Client: What sort of surface does this nanobody cover on the target, a CheW-like domain-containing protein from Pseudomonadota?

Consultant: A largely hydrophobic patch of strands and loops, with some polar and acidic residues. The structures and binding effects here are all computed, not measured.

Client: Here is the target: MAKRSSLREFQQNLARRLAEASTADRRGLLGFQAGSESWLIDLTEAGEIMPPPPLSIVPLTRSWFRGLANVRGALYGVVDLAQFHGEAAITPSGRARLLLIGARLGIHCALLVSHSLGLRSADDFEVDVGEEDRPWVAQRLRDAQGQLWLQVDVTKLLASPQFLDAGLE

And the starting nanobody: QVQLQESGGGLVQAGGSLRLSCAGSGRTSSIFGMAWFRQAPGKEREFVSSIFWGIGITVYRDSVKGRFTIARDNAANAVYLQMNSLKPEDTAVYYCAALGSDTKVYYWGQGTQVTVSS

Predicted structure:
Amino acid sequence: MAKRSSLREFQQNLARRLAEASTADRRGLLGFQAGSESWLIDLTEAGEIMPPPPLSIVPLTRSWFRGLANVRGALYGVVDLAQFHGEAAITPSGRARLLLIGARLGIHCALLVSHSLGLRSADDFEVDVGEEDRPWVAQRLRDAQGQLWLQVDVTKLLASPQFLDAGLE
Amino acid sequence: QVQLQESGGGLVQAGGSLRLSCAGSGRTSSIFGMAWFRQAPGKEREFVSSIFWGIGITVYRDSVKGRFTIARDNAANAVYLQMNSLKPEDTAVYYCAALGSDTKVYYWGQGTQVTVSS
Repeated sequence: MAKRSSLREFQQNLARRLAEASTADRRGLLGFQAGSESWLIDLTEAGEIMPPPPLSIVPLTRSWFRGLANVRGALYGVVDLAQFHGEAAITPSGRARLLLIGARLGIHCALLVSHSLGLRSADDFEVDVGEEDRPWVAQRLRDAQGQLWLQVDVTKLLASPQFLDAGLE
Repeated sequence: QVQLQESGGGLVQAGGSLRLSCAGSGRTSSIFGMAWFRQAPGKEREFVSSIFWGIGITVYRDSVKGRFTIARDNAANAVYLQMNSLKPEDTAVYYCAALGSDTKVYYWGQGTQVTVSS
């Protein structure tokens, strides 16, 4: 009787702690620069961030599709996020990074970004009421310094016609 | 040490549909994607379509875009090419090809004939 009550209380507390940890993780954001724009991604949608490895070119693809990266035996399609939005191609410099995305969707995609801007909390932002025509921008946010940040919706990005038509220009 | 076997070729009337399949056997863990090529009599082998594992992007030759669809059959460790709205100029031997992580062809299948009649 008493041991079963204690075990039940332990299991309930453990389930609550796991739910709270999962909720806290969902409020975490990773910031990154892509060309002229500052972006945010929910940590639950972000995979590894890493220096860009050498890329293998896929012929007959758009210029913003930079090729394939082999990351520990898995291939990722590399999209230059600045170039995808019509800006100049990101130079693979020491600050440039690959941000792996799409794992929850079963898709191996990586965003080539200009540099990391580090971890952020959703509580550090206020919603910006400006207009946004891109479906893969989940929301526009402003920080305490007034800087505009764009939160990416990974599911909408990877499902967009513009992204899916990476073949031949 | 990979062997590729195409199937699904045949004779079809113009405007019809055909589905090609390519199954790989052997050390398939060294394959990172598949492509389809075709060769008509007296012509050079030409690229048709490609797909790489786990990547949501497919590539098509312009003349087949919108008519052909490449997809992976994960259960069979195979790739298929769905060919719709077929034209006589699609008549060729179709080859599947196994791609490495460097996007190069490492293995070729034996080919399957597709004939589109008027």

Consultant: Numbering runs sequentially along each chain, with no antibody scheme. The binder's CDR2 lies against target Leu75 and its neighbours, while CDR3 meets target Ser56 and Ile57.

Client: Would G54A with T58M tighten or loosen the grip on the target?

Consultant: Loosen it greatly, the prediction says, leaving no reliable pose. Binder Gly54 makes a backbone hydrogen bond with target His108, whereas binder Thr58 has no lasting contact. Even a methyl group may disturb that backbone fit, though either mutation could be responsible.

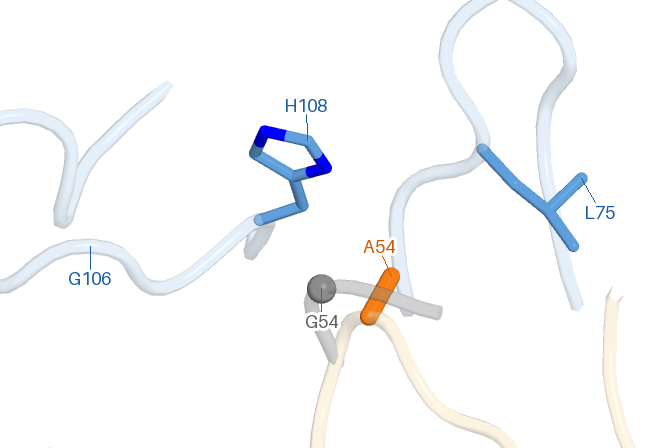
G54A near target Leu75, Gly106 and His108, with the old residue gray, the new one orange and the target's residues blue. Throughout, dashed lines are the polar contacts of just the one model drawn; some don't hold up in repeat predictions, and the text doesn't count them.

Client: Is the F32H, I55E mutant an improvement or a regression over the best design so far?

Consultant: A large predicted regression, with no dependable placement. Binder Phe32 and Ile55 both rest on target Leu75, and Ile55 also covers Tyr76 and Gly77. A polar ring and a charge probably suit this greasy patch poorly.

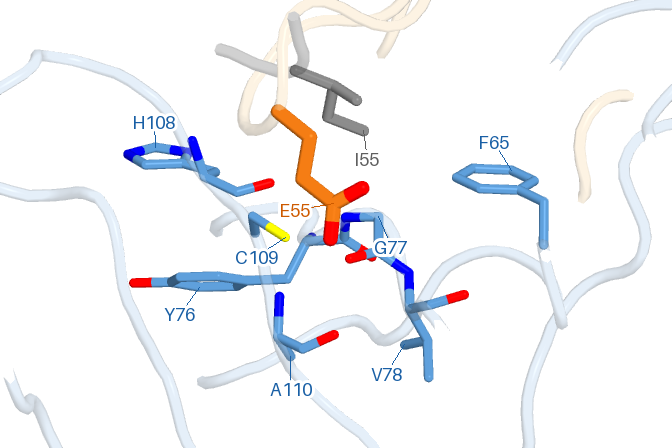
I55E laid onto the earlier design's pose, near target Phe65, Tyr76, Gly77 and His108.

Client: Do F52L and T103L cost us anything in binding?

Consultant: Yes, much of the predicted binding, and the pose becomes uncertain. Binder Phe52 spans target Val58, Leu68 and Leu75, which leucine may be too small to do. Binder Thr103 hydrogen-bonds to the backbone of target Ile57, something a leucine side chain cannot do.

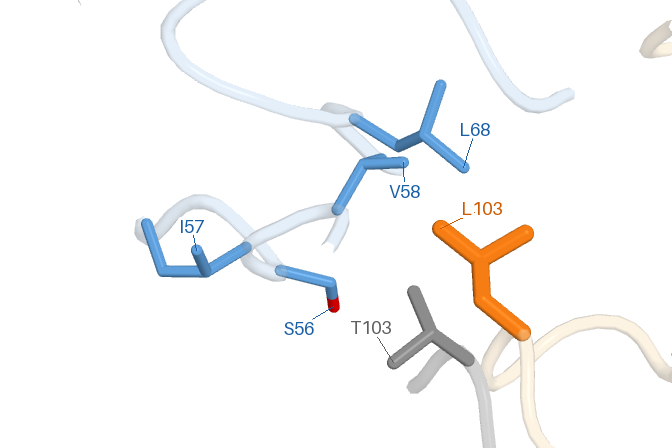
T103L near target Ser56, Ile57, Val58 and Leu68.

Client: Weaker or stronger: the binder with F52Y and S101D?

Consultant: Stronger, as modelled, so both carry forward. Binder Tyr52 keeps the same three hydrophobic partners. Binder Asp101 retains the backbone hydrogen bond to target Ser56 and trades contact with Leu75 for a hydrogen bond to Asn70, whose amide suits a carboxylate. Binder Asp62 also meets target Glu169. The new bond may explain the gain, but the mutations come as a pair.

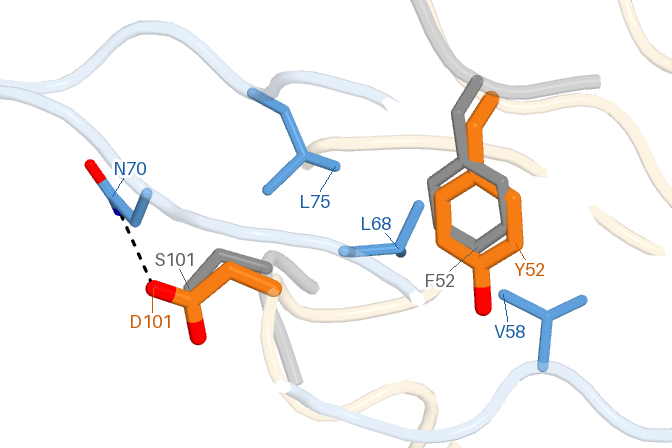
S101D and F52Y near target Val58, Leu68, Asn70 and Leu75.

Client: How do F32I and V59Q affect recognition of the target?

Consultant: Recognition is predicted to suffer badly, with no trustworthy pose. Binder Phe32 gives up the ring it lays on target Leu75. Binder Val59, which sits against target Leu60 and Thr61, becomes longer and polar. Either could spoil the hydrophobic fit.

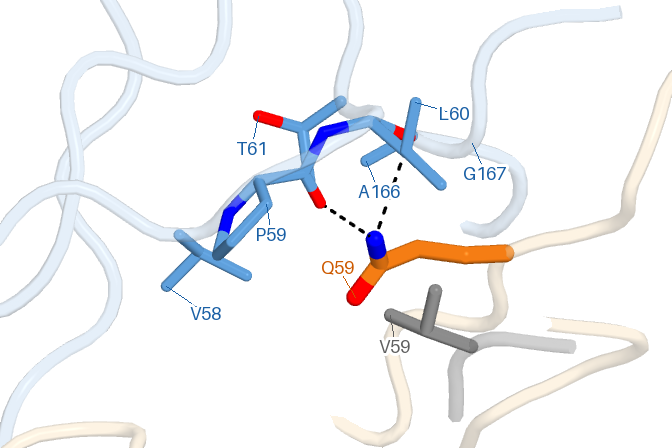
V59Q near target Pro59, Leu60 and Thr61.

Client: Would W53Y with D102S tighten or loosen the grip?

Consultant: Loosen it, by prediction. Before and after, binder position 53 only grazes target Leu75, and 102 only grazes Ser56, so their own contacts explain little. Nearby, binder Tyr52 and Ile55 both lose target Leu75, and Ile55 exchanges Tyr76 for Cys109, suggesting an indirect shift of CDR2.

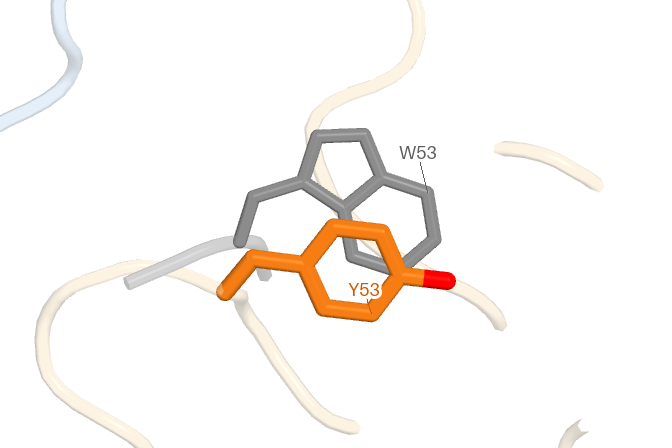
W53Y, with no target residue close enough to be drawn.

Client: Is the I55W, T103F mutant an improvement or a regression?

Consultant: A severe computed regression, without a credible pose. Tryptophan may be too bulky where binder Ile55 lies against target Leu75, Tyr76 and Gly77. Phenylalanine also removes the hydroxyl that binder Thr103 offers the backbone of target Ile57.

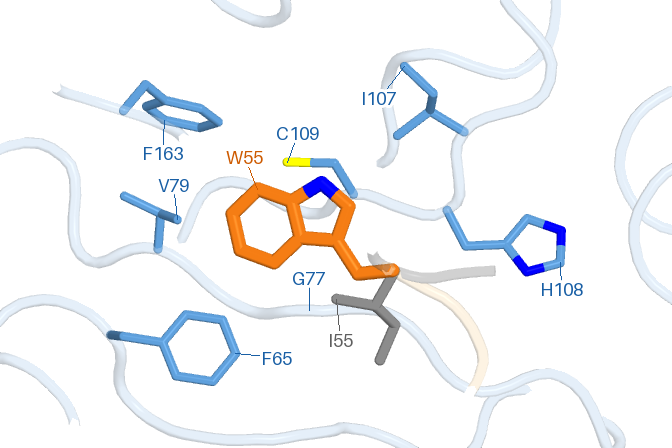
I55W near target Phe65, Gly77, His108 and Phe163.

Client: Do I55F and D102G cost us anything?

Consultant: Yes, predicted binding is lost. Binder Phe55 keeps target Gly77 and reaches Phe65, His108, Cys109 and Phe163, but leaves Leu75 and Tyr76. Binder Gly102 still only brushes target Ser56, while its neighbours Asp101 and Thr103 lose their hold on that serine. Binder Asp62 also leaves target Glu169. The ring's new contacts apparently fail to make up for the losses, and glycine may loosen CDR3.

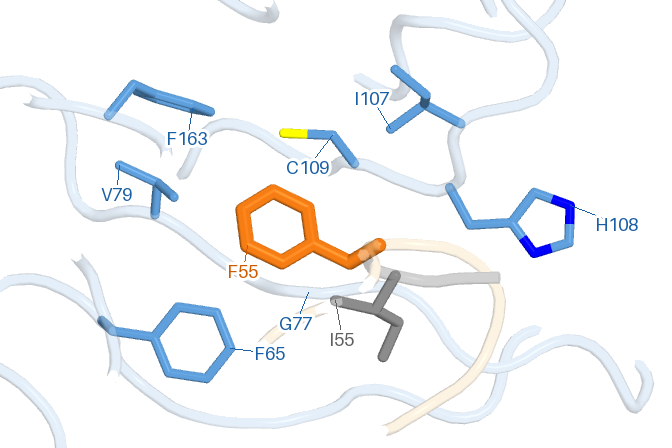
I55F near target Phe65, Gly77, His108, Cys109 and Phe163.

Client: Weaker or stronger with Y52L and I55F?

Consultant: Far weaker in the prediction, with no settled pose. The previous mutant still docks with Phe55, which casts suspicion on binder Leu52. Both mutants with that leucine fare badly, suggesting that target Val58, Leu68 and Leu75 favor an aromatic partner.

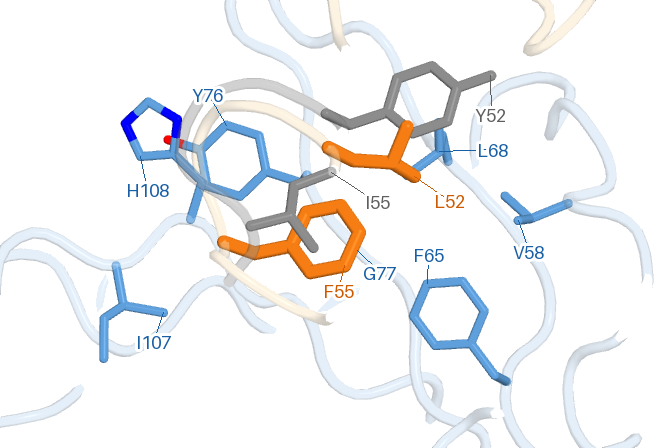
I55F and Y52L near target Val58, Phe65, Leu68 and Tyr76.

Client: Could you help me understand what G54P and I57E do to recognition?

Consultant: Modelled recognition suffers heavily, and no clear pose emerges. Proline restricts the backbone and removes its amide hydrogen where binder Gly54 bonds to target His108. Glutamate puts a charge where binder Ile57 touches target Phe65 and Ala166. Either could be enough.

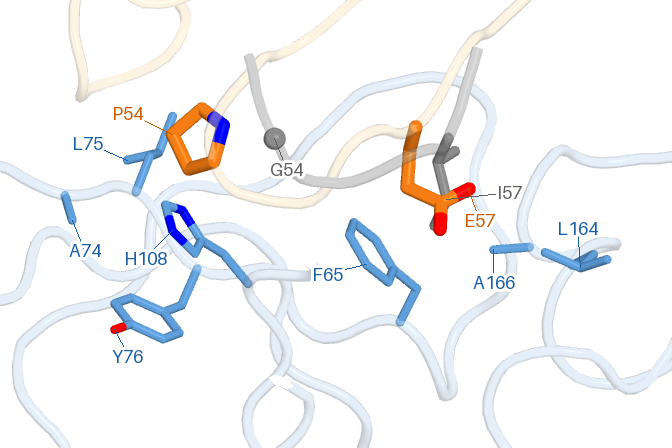
I57E and G54P laid onto the earlier design's pose, near target Phe65, His108 and Ala166.

Client: Would I55T with T103N tighten or loosen the grip?

Consultant: Tighten it, the prediction says, making this the best design so far. Binder Thr55, branched like isoleucine but smaller, stays on target Leu75 and Tyr76, though not Gly77. Binder Asn103 stops resting on target Ser56 and Val58 but keeps the hydrogen bond to the Ile57 backbone, its amide being a good donor. Contacts with target Ala166 and Glu169 also go, so the contacts alone don't explain the gain.

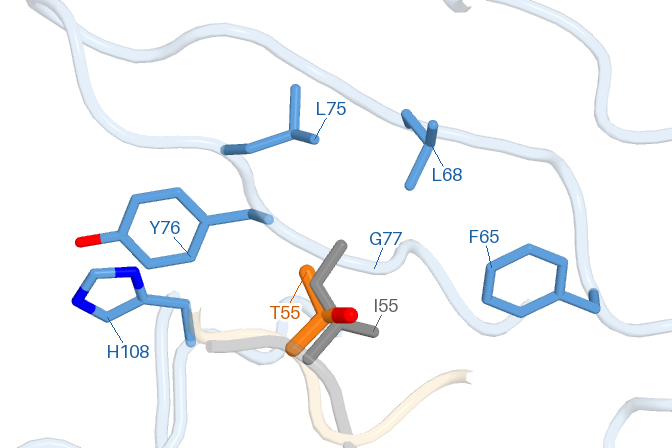
I55T near target Leu75, Tyr76 and Gly77.

Client: Is the F32L, D101E mutant an improvement or a regression?

Consultant: A large predicted regression, with the placement in doubt. Binder position 32 again loses its ring against target Leu75. Glutamate keeps the charge of binder Asp101, but its extra length may upset the hydrogen bonds to target Asn70 and Ser56.

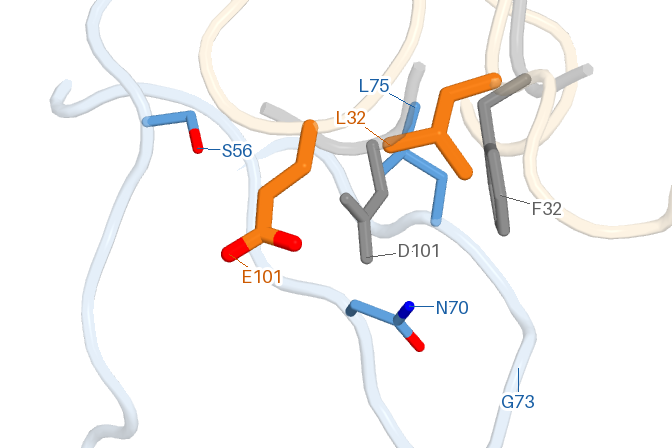
F32L and D101E laid onto the earlier design's pose, near target Ser56, Asn70 and Leu75.

Client: Do I57L and N103D cost us anything?

Consultant: Yes, computed binding falls sharply, and no reliable pose remains. Binder position 57, which touches target Phe65, stays hydrophobic. Binder position 103, however, loses the amide that bonds to the backbone of target Ile57. Charged aspartate cannot donate to a backbone carbonyl, making it the likelier culprit.

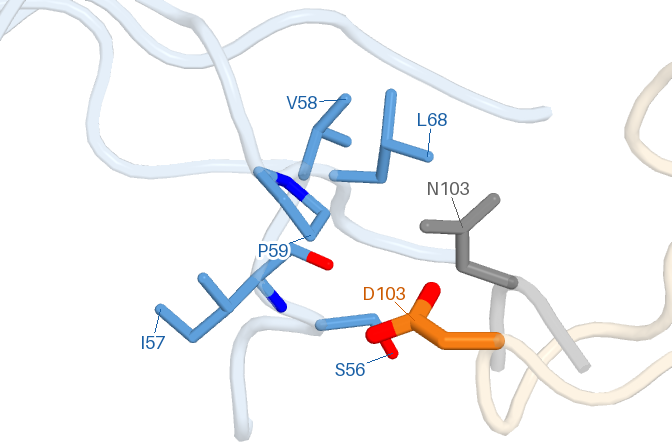
N103D laid onto the earlier design's pose, near target Ser56, Ile57 and Val58.

Client: Weaker or stronger with G54H and T55F?

Consultant: Much weaker, as modelled, and without a convincing pose. Two rings replace binder Gly54 and Thr55, probably crowding their approach to target His108, Leu75 and Tyr76. Every replacement of Gly54 has gone this way, although always alongside another mutation.

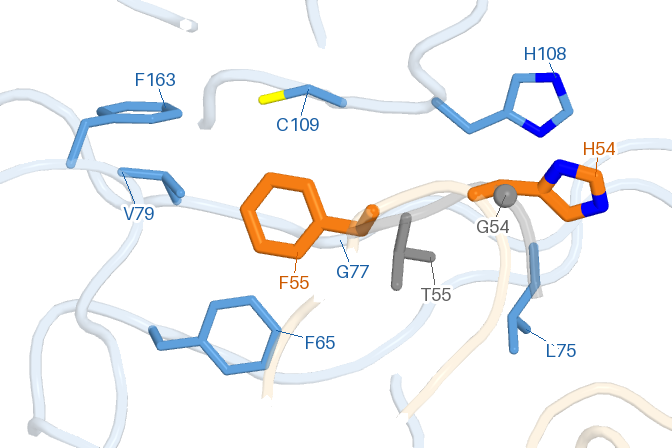
T55F and G54H near target Phe65, Leu75, Gly77 and His108.

Client: What effect do W53Y and I57L have on recognition?

Consultant: Predicted recognition improves, and both are kept. Where binder Ile57 touches only target Phe65, Leu57 also reaches Val58, Thr61 and Ala166, so its different branching seems to fill the site better. Binder Tyr53 still just skims target Leu75. The gain comes despite binder Asp62 nearing the like-charged target Glu169, and binder Lys65 losing a hydrogen bond to the backbone of target Leu168. Both mutations appear in earlier losing mutants, which points toward their partners there, D102S and N103D, without proving it.

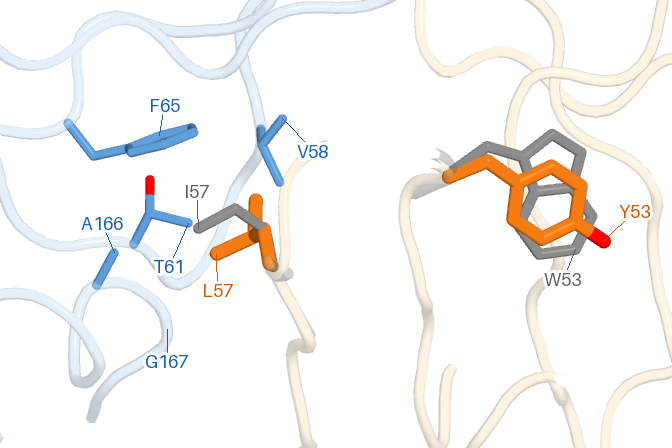
I57L and W53Y near target Val58, Thr61, Phe65 and Ala166.

Client: Which design is best overall?

Consultant: That one, carrying F52Y, W53Y, I55T, I57L, S101D and T103N. It is predicted to bind far better than the start, with a confidently modelled interface.

Its sequence is: QVQLQESGGGLVQAGGSLRLSCAGSGRTSSIFGMAWFRQAPGKEREFVSSIYYGTGLTVYRDSVKGRFTIARDNAANAVYLQMNSLKPEDTAVYYCAALGDDNKVYYWGQGTQVTVSS

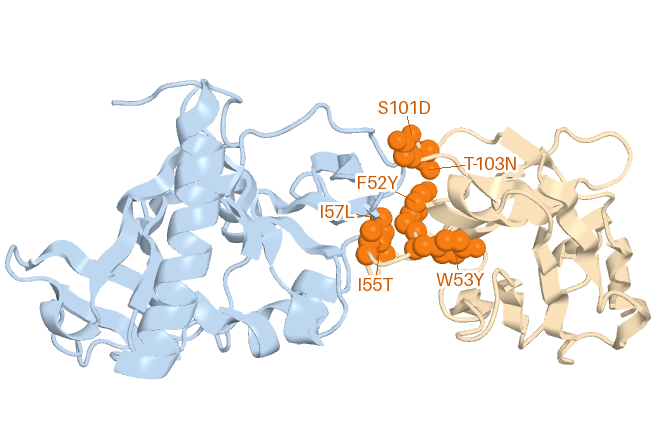
The whole final complex, with the target pale blue, the binder pale orange and the side chains that differ from the start as orange spheres.

Client: So what does this target want from a binder?

Consultant: The predictions favor a well-fitted hydrophobic centre around target Leu75, covered by binder Phe32, an aromatic at 52 and a compact, branched residue such as threonine at 55. Binder Leu57 suits the site by target Phe65, while binder Phe47 and Val59 cover target Leu60.

They also favor specific polar anchors: binder Gly54 for the backbone bond to target His108, binder Asp101 for target Ser56 and Asn70, and a small neutral donor such as asparagine at binder 103 for the backbone of target Ile57. Binder Lys65 adds a salt bridge to target Asp165.

Client: And what should I avoid?

Consultant: The predictions disfavor replacing binder Phe32 or Gly54, losing the ring at 52, putting rings at 55 or a charge at 55 or 57, lengthening 59 or 101, and making 103 hydrophobic or acidic. Binder Asp102 may also be worth keeping, despite its slight contact. Since every mutant pairs two mutations, these preferences remain inferences.